Side chains at the interface with a Bacillaceae group-specific protein

The target, a group-specific protein from Bacillaceae or possibly one domain of it: MKFYIASSLSNKEQVRYLASRLEEKGFLHTYDWTKNENVNTLEKLAAIGEAEKAAVMDANFFILVLPGGFGSHTELGMAIGSGKRIYIYSASNEPFNPEKTTTFYHIDGISKFVGDFDQFVGHIIKMELAYNA

The starting binder, an 83-residue miniprotein: SFFDIPIDDGKMADLWLSSQLEAFEKYKDEIDSMSEEEFEKKFAELLEKKAGDEFKDFFKKNGITEEDMYQMFAAIYYAIKNS

Predicted structure:
């Protein structure tokens, strides 16, 4: 089973840790955008964009590590629209505060997790191993 | 994503996601006969109908370039076509 992780570069260490833990369990990372270096041309930017859009669609499950931006939320929309299994992480309840949240975090089939990141990683592994059993 | 311009307004995130999902529903059956350029025009019209100039103003306010916007539109086109 293949996965894609959407987030911002500020969260790259969490993204790398999550990817490593999933790969240890035999899951396949569709594209690791955190490994891009020296992105100094429009040609390199376009290649990253092409890889990202293909990788979202190739995934069996999709993970959003909040906070994220317009890119991450474009990818979330792609995952929802294509019927992917979706997991959303936040360190706090703030993104899910009714005054500030988007309704699309709260639709059926989206797994929301608040709290410890290691527990989130363990939750995904448990859910995806049970799904494939 | 590698470049991920911050979004800190749940109402704008909601409008953005609802626009994408409306496009999925509206264009799924005709997407194979639609070019990427055609889709981009239709999605821009959909955004304008849904929010008027609010998306343009919000994109400008948050530093989202026209090129960034079209890259996101191209990703949505790809997703609908491959759904």
């Amino acid at each position: 089973m293949k996965f894609y992780i959407a987030s911002s570069l500020s969260n790259k260490e969490q993204v790398r840790y999550l990817a490593s833990r999933l790969e240890e369990k035999g899951f396949l990372h569709t594209y690791d955008w955190t490994k891009n270096e020296n992105v100094n041309t429009l040609e390199k930017l376009a290649a990253i964009g092409e890889a990202e859009k293909a990788a979202v669609m190739d995934a069996n499950f999709f993970i959003l590590v909040l906070p994220g931006g317009f890119g991450s939320h474009t990818e979330l929309g792609m995952a929802i629209g294509s019927g992917k299994r979706i997991y959303i992480y936040s360190a706090s309840n703030e993104p899910f505060n009714p005054e500030k949240t988007t309704t699309f975090y709260h639709i059926d089939g989206i797994s929301k997790f608040v709290g410890d990141f290691d527990q989130f990683v363990g939750h995904i592994i448990k859910m995806e191993l049970a799904y494939n059993a | 994503s590698f470049f991920d311009i911050p979004i800190d307004d749940g109402k704008m995130a909601d409008l953005w996601l609802s626009s994408q999902l409306e496009a999925f529903e509206k264009y799924k059956d005709e997407i194979d006969s639609m070019s990427e350029e055609e889709f981009e025009k239709k999605f821009a019209e959909l955004l304008e109908k849904k929010a008027g100039d609010e998306f343009k103003d919000f994109f400008k306010k948050n530093g989202i370039t026209e090129e960034d916007m079209y890259q996101m539109f191209a990703a949505i086109y790809y997703a609908i076509k491959n759904s």

The binder's N-terminal loop lies beside target Ser8, Leu9 and Gly69 to Ser72. Its first helix runs past target His73, Thr74 and Lys100 to Phe104, and its fourth meets target Lys53, Met57 and Met78. Every structure and outcome here is computed, not measured. Replacements are always in the binder, and each variant is made from the best design so far, the baseline.

Binder Phe2 rests against target Leu9, Trp33, Asn36, Val39 and Ile48, while Gln71 has no steady partner. Does tyrosine in place of Phe2, with phenylalanine in place of Gln71, qualify as an improvement? It doesn't; predicted binding falls sharply. Tyr2 keeps the same neighbours and Phe71 reaches target Gly49, but contacts elsewhere with target Phe70, Thr74 and Met78 disappear, perhaps because the helices shift.

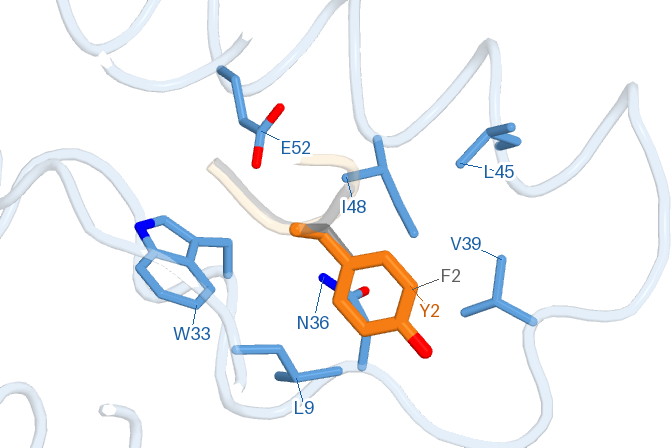
Tyrosine in place of Phe2 near target Leu9, Trp33 and Ile48, with the old side chain gray, the new one orange and target residues blue. These views use one predicted model apiece and draw its polar contacts as dashes; the description keeps to bonds found in a majority of the models.

Binder Ile5 shares a backbone hydrogen bond with target Phe70; Gln20 bonds to the target's His73 backbone and touches Thr74. How do leucine in place of Ile5 and phenylalanine in place of Gln20 rate? Very harmful, by prediction. Leu5 keeps its bond, and Phe20 trades its own for contact with target Thr74, Gly77 and Met78. Three other binder residues lose contact with Thr74 or Met78, which may outweigh that gain.

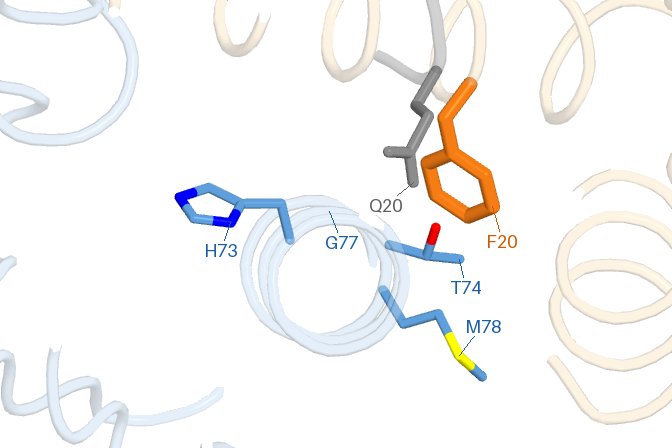
Phenylalanine in place of Gln20, with target His73, Thr74, Gly77 and Met78.

Binder Leu21 lies against target Ile80 and Phe104. What is the effect of phenylalanine in place of both Leu21 and Gln20, plus tyrosine in place of Phe2? Strongly unfavourable: modelled binding suffers. Tyr2 keeps the old contacts and Phe21 adds target Gly77, but Phe20 touches only Gly77, and binder Leu17 leaves target Leu76. The first helix may sit less well in this combination.

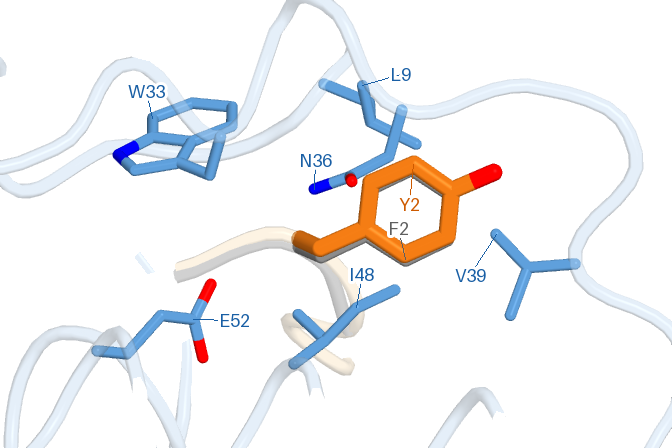
Tyrosine in place of Phe2, with target Leu9, Trp33, Val39 and Glu52.

Binder Ile7 contacts target Gly69, Phe70 and His73. Would leucine in place of Ile7, with phenylalanine in place of both Gln20 and Gln71, make binding worse or better? Better, the prediction says, and this becomes the baseline. Leu7 keeps the same partners, Phe20 covers target Thr74, Gly77 and Met78, and Phe71 finds target Leu42 and Leu45. Burying nonpolar surface plausibly helps, though both phenylalanines also appear in losing variants and no replacement can be credited alone.

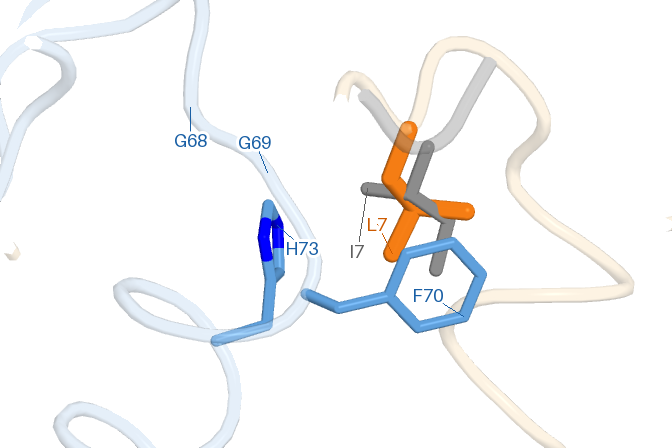
Leucine in place of Ile7, with target Gly69, Phe70 and His73.

Binder Ile5 now also leans on target Phe70, and Leu17 sits among target His73, Leu76 and Phe104. Do valine in place of Ile5 and tyrosine in place of Leu17 earn a place? They don't; expected binding drops steeply, and no reliable complex emerges. Tyrosine may be too large or polar for that spot, though valine could share the blame.

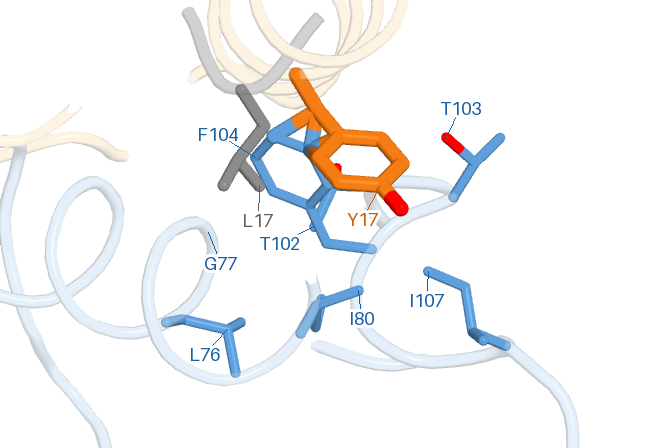
Tyrosine in place of Leu17, with target Leu76, Ile80 and Phe104.

Binder Ser18 touches target Phe104. How does alanine in place of Ser18, with leucine in place of Ile5, rate? Neutral, most likely: predicted binding is about the same, and the baseline stays. Ala18 still touches Phe104, and Leu5 keeps the backbone bond to target Phe70 while losing the packing. Neither the serine hydroxyl nor isoleucine's exact shape seems essential.

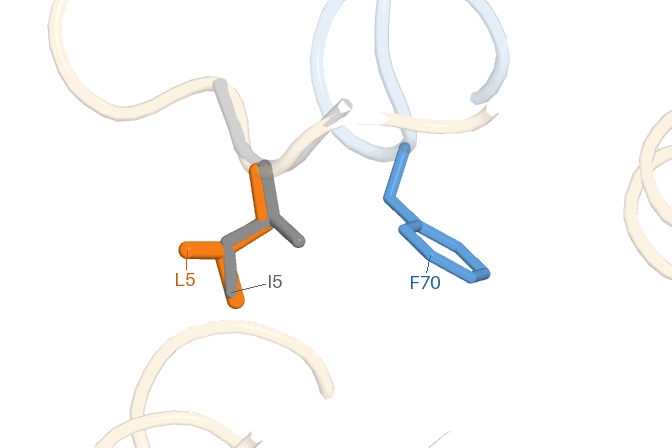
Leucine in place of Ile5 beside target Phe70.

Binder Leu7 meets target Gly69, Phe70 and His73, and Phe20 covers target Thr74, Gly77 and Met78. What follows from isoleucine in place of Leu7 and arginine in place of Phe20? Computed binding suffers badly, with no dependable binding position. The starting design docks with Ile7, so suspicion falls on arginine, which would bring charge to a largely nonpolar patch.

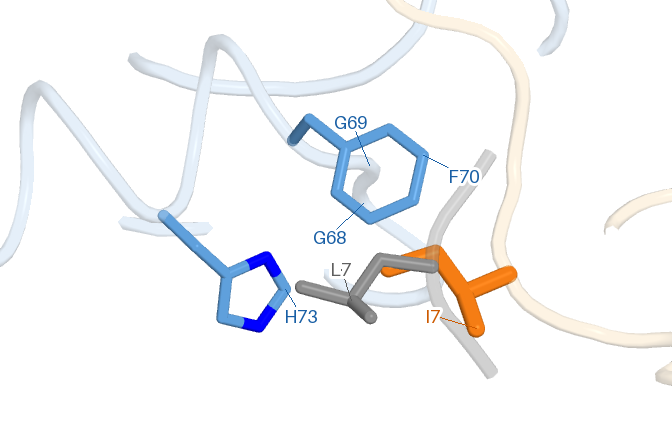
Isoleucine in place of Leu7, with target Gly69, Phe70 and His73.

Binder Trp16 rests on target Phe70 and hydrogen-bonds to its backbone and to target Thr74. Is binding worse or better with tyrosine in place of Trp16 and arginine in place of Phe20? Far worse, by prediction, and the placement is again uncertain. Arginine is a repeat suspect, but tyrosine may also fail to reproduce tryptophan's broad face and bonding geometry.

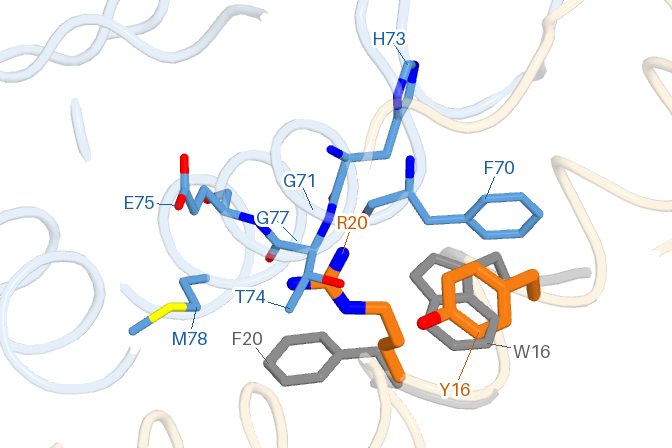
Arginine in place of Phe20 and tyrosine in place of Trp16, laid onto the baseline's pose near target Phe70, Thr74 and Met78.

Binder Ala13 touches target Thr102, and Asp14 hydrogen-bonds to target Thr102 and Thr103. Do tyrosine in place of Ala13, histidine in place of Asp14 and isoleucine in place of Trp16 make the cut? They don't; predicted binding plunges, leaving no trustworthy complex. Crowding at position 13 and lost hydrogen bonds at 14 and 16 are all plausible causes.

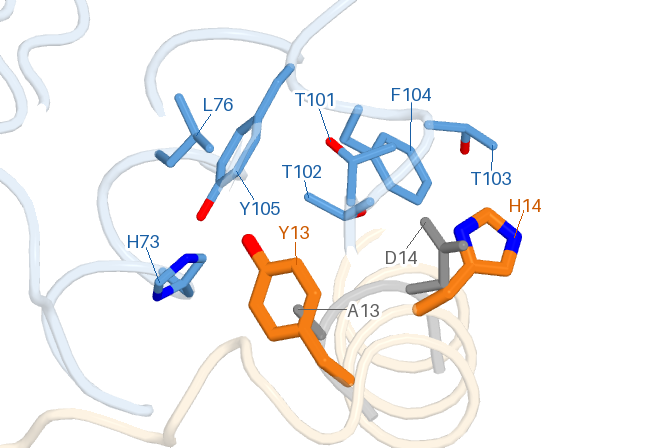
Histidine in place of Asp14 and tyrosine in place of Ala13, laid onto the baseline's pose near target Thr102, Thr103 and Phe104.

Binder Met12, like Trp16, lies against target Phe70. How do glycine in place of Met12, histidine in place of Trp16 and methionine in place of Ser18 rate? Very harmful in the modelling, which finds no convincing fit. Smaller residues would uncover Phe70, glycine tends to loosen helices, and methionine might crowd target Phe104.

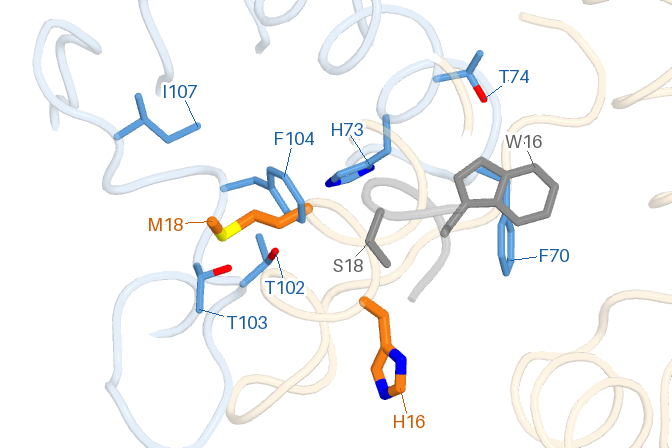
Histidine in place of Trp16 and methionine in place of Ser18, laid onto the baseline's pose near target Phe70, Thr74 and Phe104.

Binder Phe2 now touches target Leu9, Asn36, Val39, Leu45 and Ile48, and Tyr78 touches target Glu50 and Lys53. What is the effect of tyrosine in place of Phe2 and asparagine in place of Tyr78? Strongly unfavourable for predicted binding. Asn78 gains a hydrogen bond to Glu50, but Tyr2 misses Leu45 and binder Ser1 loses bonds to target Gly71 and Glu75. One exposed bond may be poor payment for these losses and a missing ring.

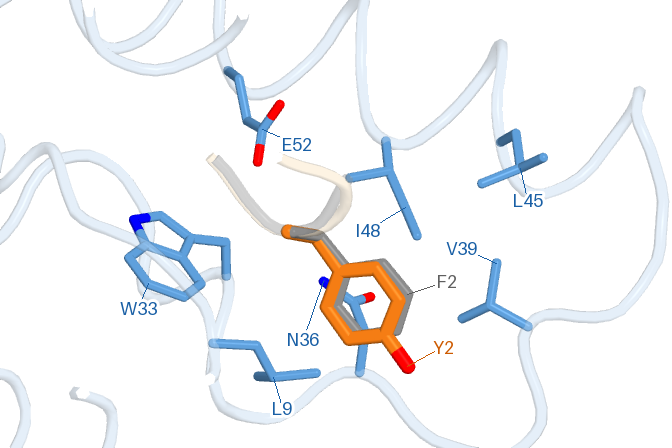
Tyrosine in place of Phe2, with target Leu9, Val39, Leu45 and Ile48.

Binder Asp4 hydrogen-bonds to target Ser8, Ser72 and the backbone from Gly69 to Ser72. Would arginine in place of Asp4, with threonine in place of Ser18, be worse or better? Much worse, as computed, with no credible docking. The target loop probably cradles the carboxylate with its backbone NH groups, an arrangement ill suited to a long, positive side chain, though threonine's part is not separated.

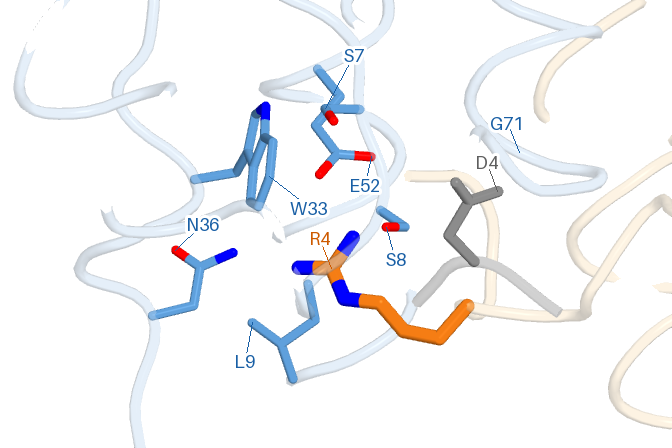
Arginine in place of Asp4, with target Ser7, Ser8, Glu52 and Gly71.

Binder Leu17 contacts target His73, Leu76 and Phe104, and Glu67 touches target Leu42. Do lysine in place of Leu17 and proline in place of Glu67 qualify? They don't; expected binding falls steeply and the binder cannot be placed reliably. Lysine would bury a charge among greasy neighbours, and proline may disturb the fourth helix.

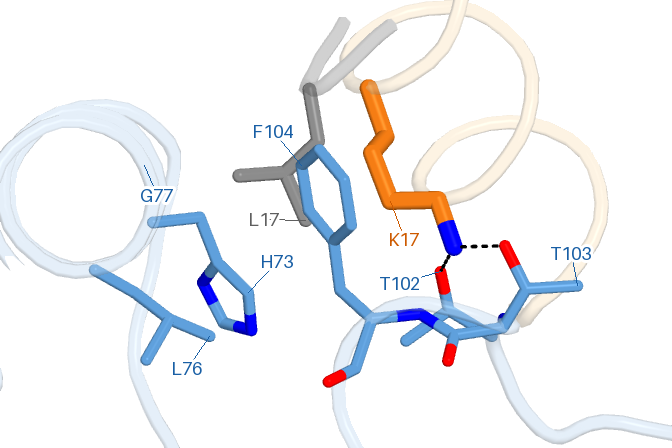
Lysine in place of Leu17, with target His73, Leu76 and Phe104.

In the baseline, binder Leu21 reaches only target Phe104, while Phe2 lies between target Leu9, Val39 and their neighbours. How do tyrosine in place of Phe2 and phenylalanine in place of Leu21 rate? Beneficial, by prediction, and both carry forward. Tyr2 keeps its predecessor's contacts, and Phe21 spans target Gly77, Ile80 and Phe104. That wider coverage may help, but the same pair lost when Ile7 and Gln71 were present, so the benefit appears to depend on context.

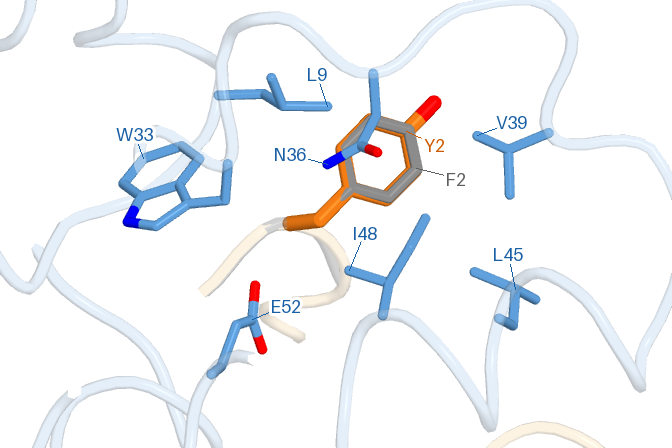
Tyrosine in place of Phe2, with target Leu9, Asn36, Leu45 and Ile48.

Binder Glu30 has no steady target contact, and Ala75 only grazes target Lys53 and Thr74. What is the effect of serine in place of Glu30 and methionine in place of Ala75? Favourable: modelled binding improves, giving a new baseline. Ser30 makes no steady contact either, while Met75 settles against target Gly49 and Lys53. The longer side chain probably fills a gap, although serine could contribute indirectly.

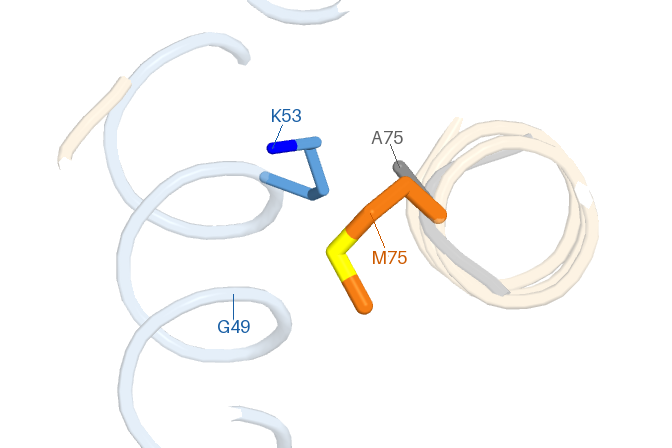
Methionine in place of Ala75, with target Gly49 and Lys53.

Binder Tyr2 contacts target Leu9, Asn36, Val39, Leu45 and Ile48, Pro6 brushes target Gly69 and Phe70, and Phe59 rests on Phe70. Is binding worse or better with methionine in place of both Tyr2 and Pro6, and leucine in place of Phe59? Far worse, the prediction says. Met6 reaches target Ser8, Pro67 and Gly68, but Met2 retains only Asn36 and Val39, Leu59 loses Phe70, and binder Ser1 loses its bonds to target Gly71 and Glu75. The N-terminal loop seems to slip.

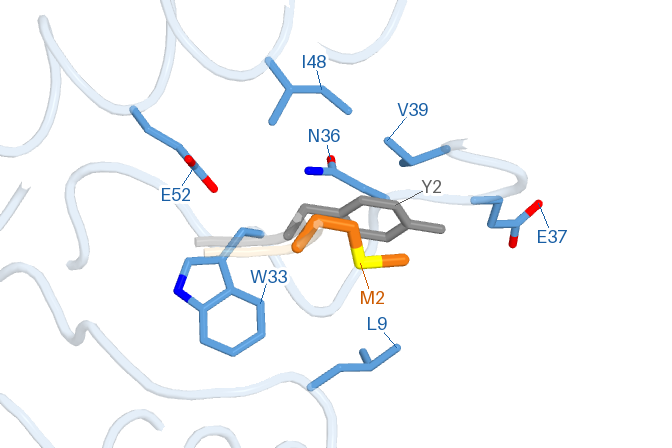
Methionine in place of Tyr2, with target Leu9, Asn36, Val39 and Ile48.

The best design overall carries Tyr2, Leu7, Phe20, Phe21, Ser30, Phe71 and Met75, and is predicted to bind far better than the start: SYFDIPLDDGKMADLWLSSFFEAFEKYKDSIDSMSEEEFEKKFAELLEKKAGDEFKDFFKKNGITEEDMYFMFAMIYYAIKNS

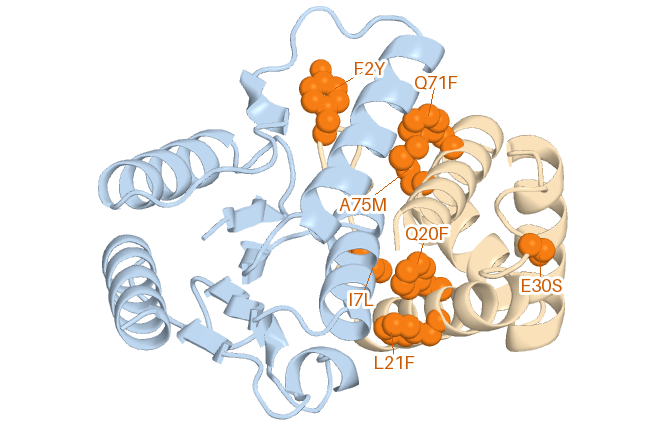
The final complex, with the target pale blue, the binder pale orange and side chains that differ from the start as orange spheres.

The predictions favor a polar anchor surrounded by nonpolar packing. Binder Asp4 holds the target's Gly69 to Ser72 loop, Ser1 bonds to target Ser7 and Glu75, and Asp14 to target Thr102 and Thr103. An aromatic ring at binder position 2 suits the pocket by target Leu9 and Ile48, while binder Leu7, Met12, Trp16, Phe58 and Phe59 enclose target Phe70.

Along the first helix, the predictions favor leucine at 17, a small residue at 18, and phenylalanines at 20 and 21 over target Gly77, Met78, Ile80 and Phe104. In the fourth, they favor Phe71 against target Leu45, Met75 against target Gly49 and Lys53, and keeping Tyr78. They discourage positive charge at binder positions 4, 17 and 20, and smaller residues in place of Trp16. Because every variant combines replacements, these preferences are inferences, and a side chain that loses in one setting can belong to a better design in another.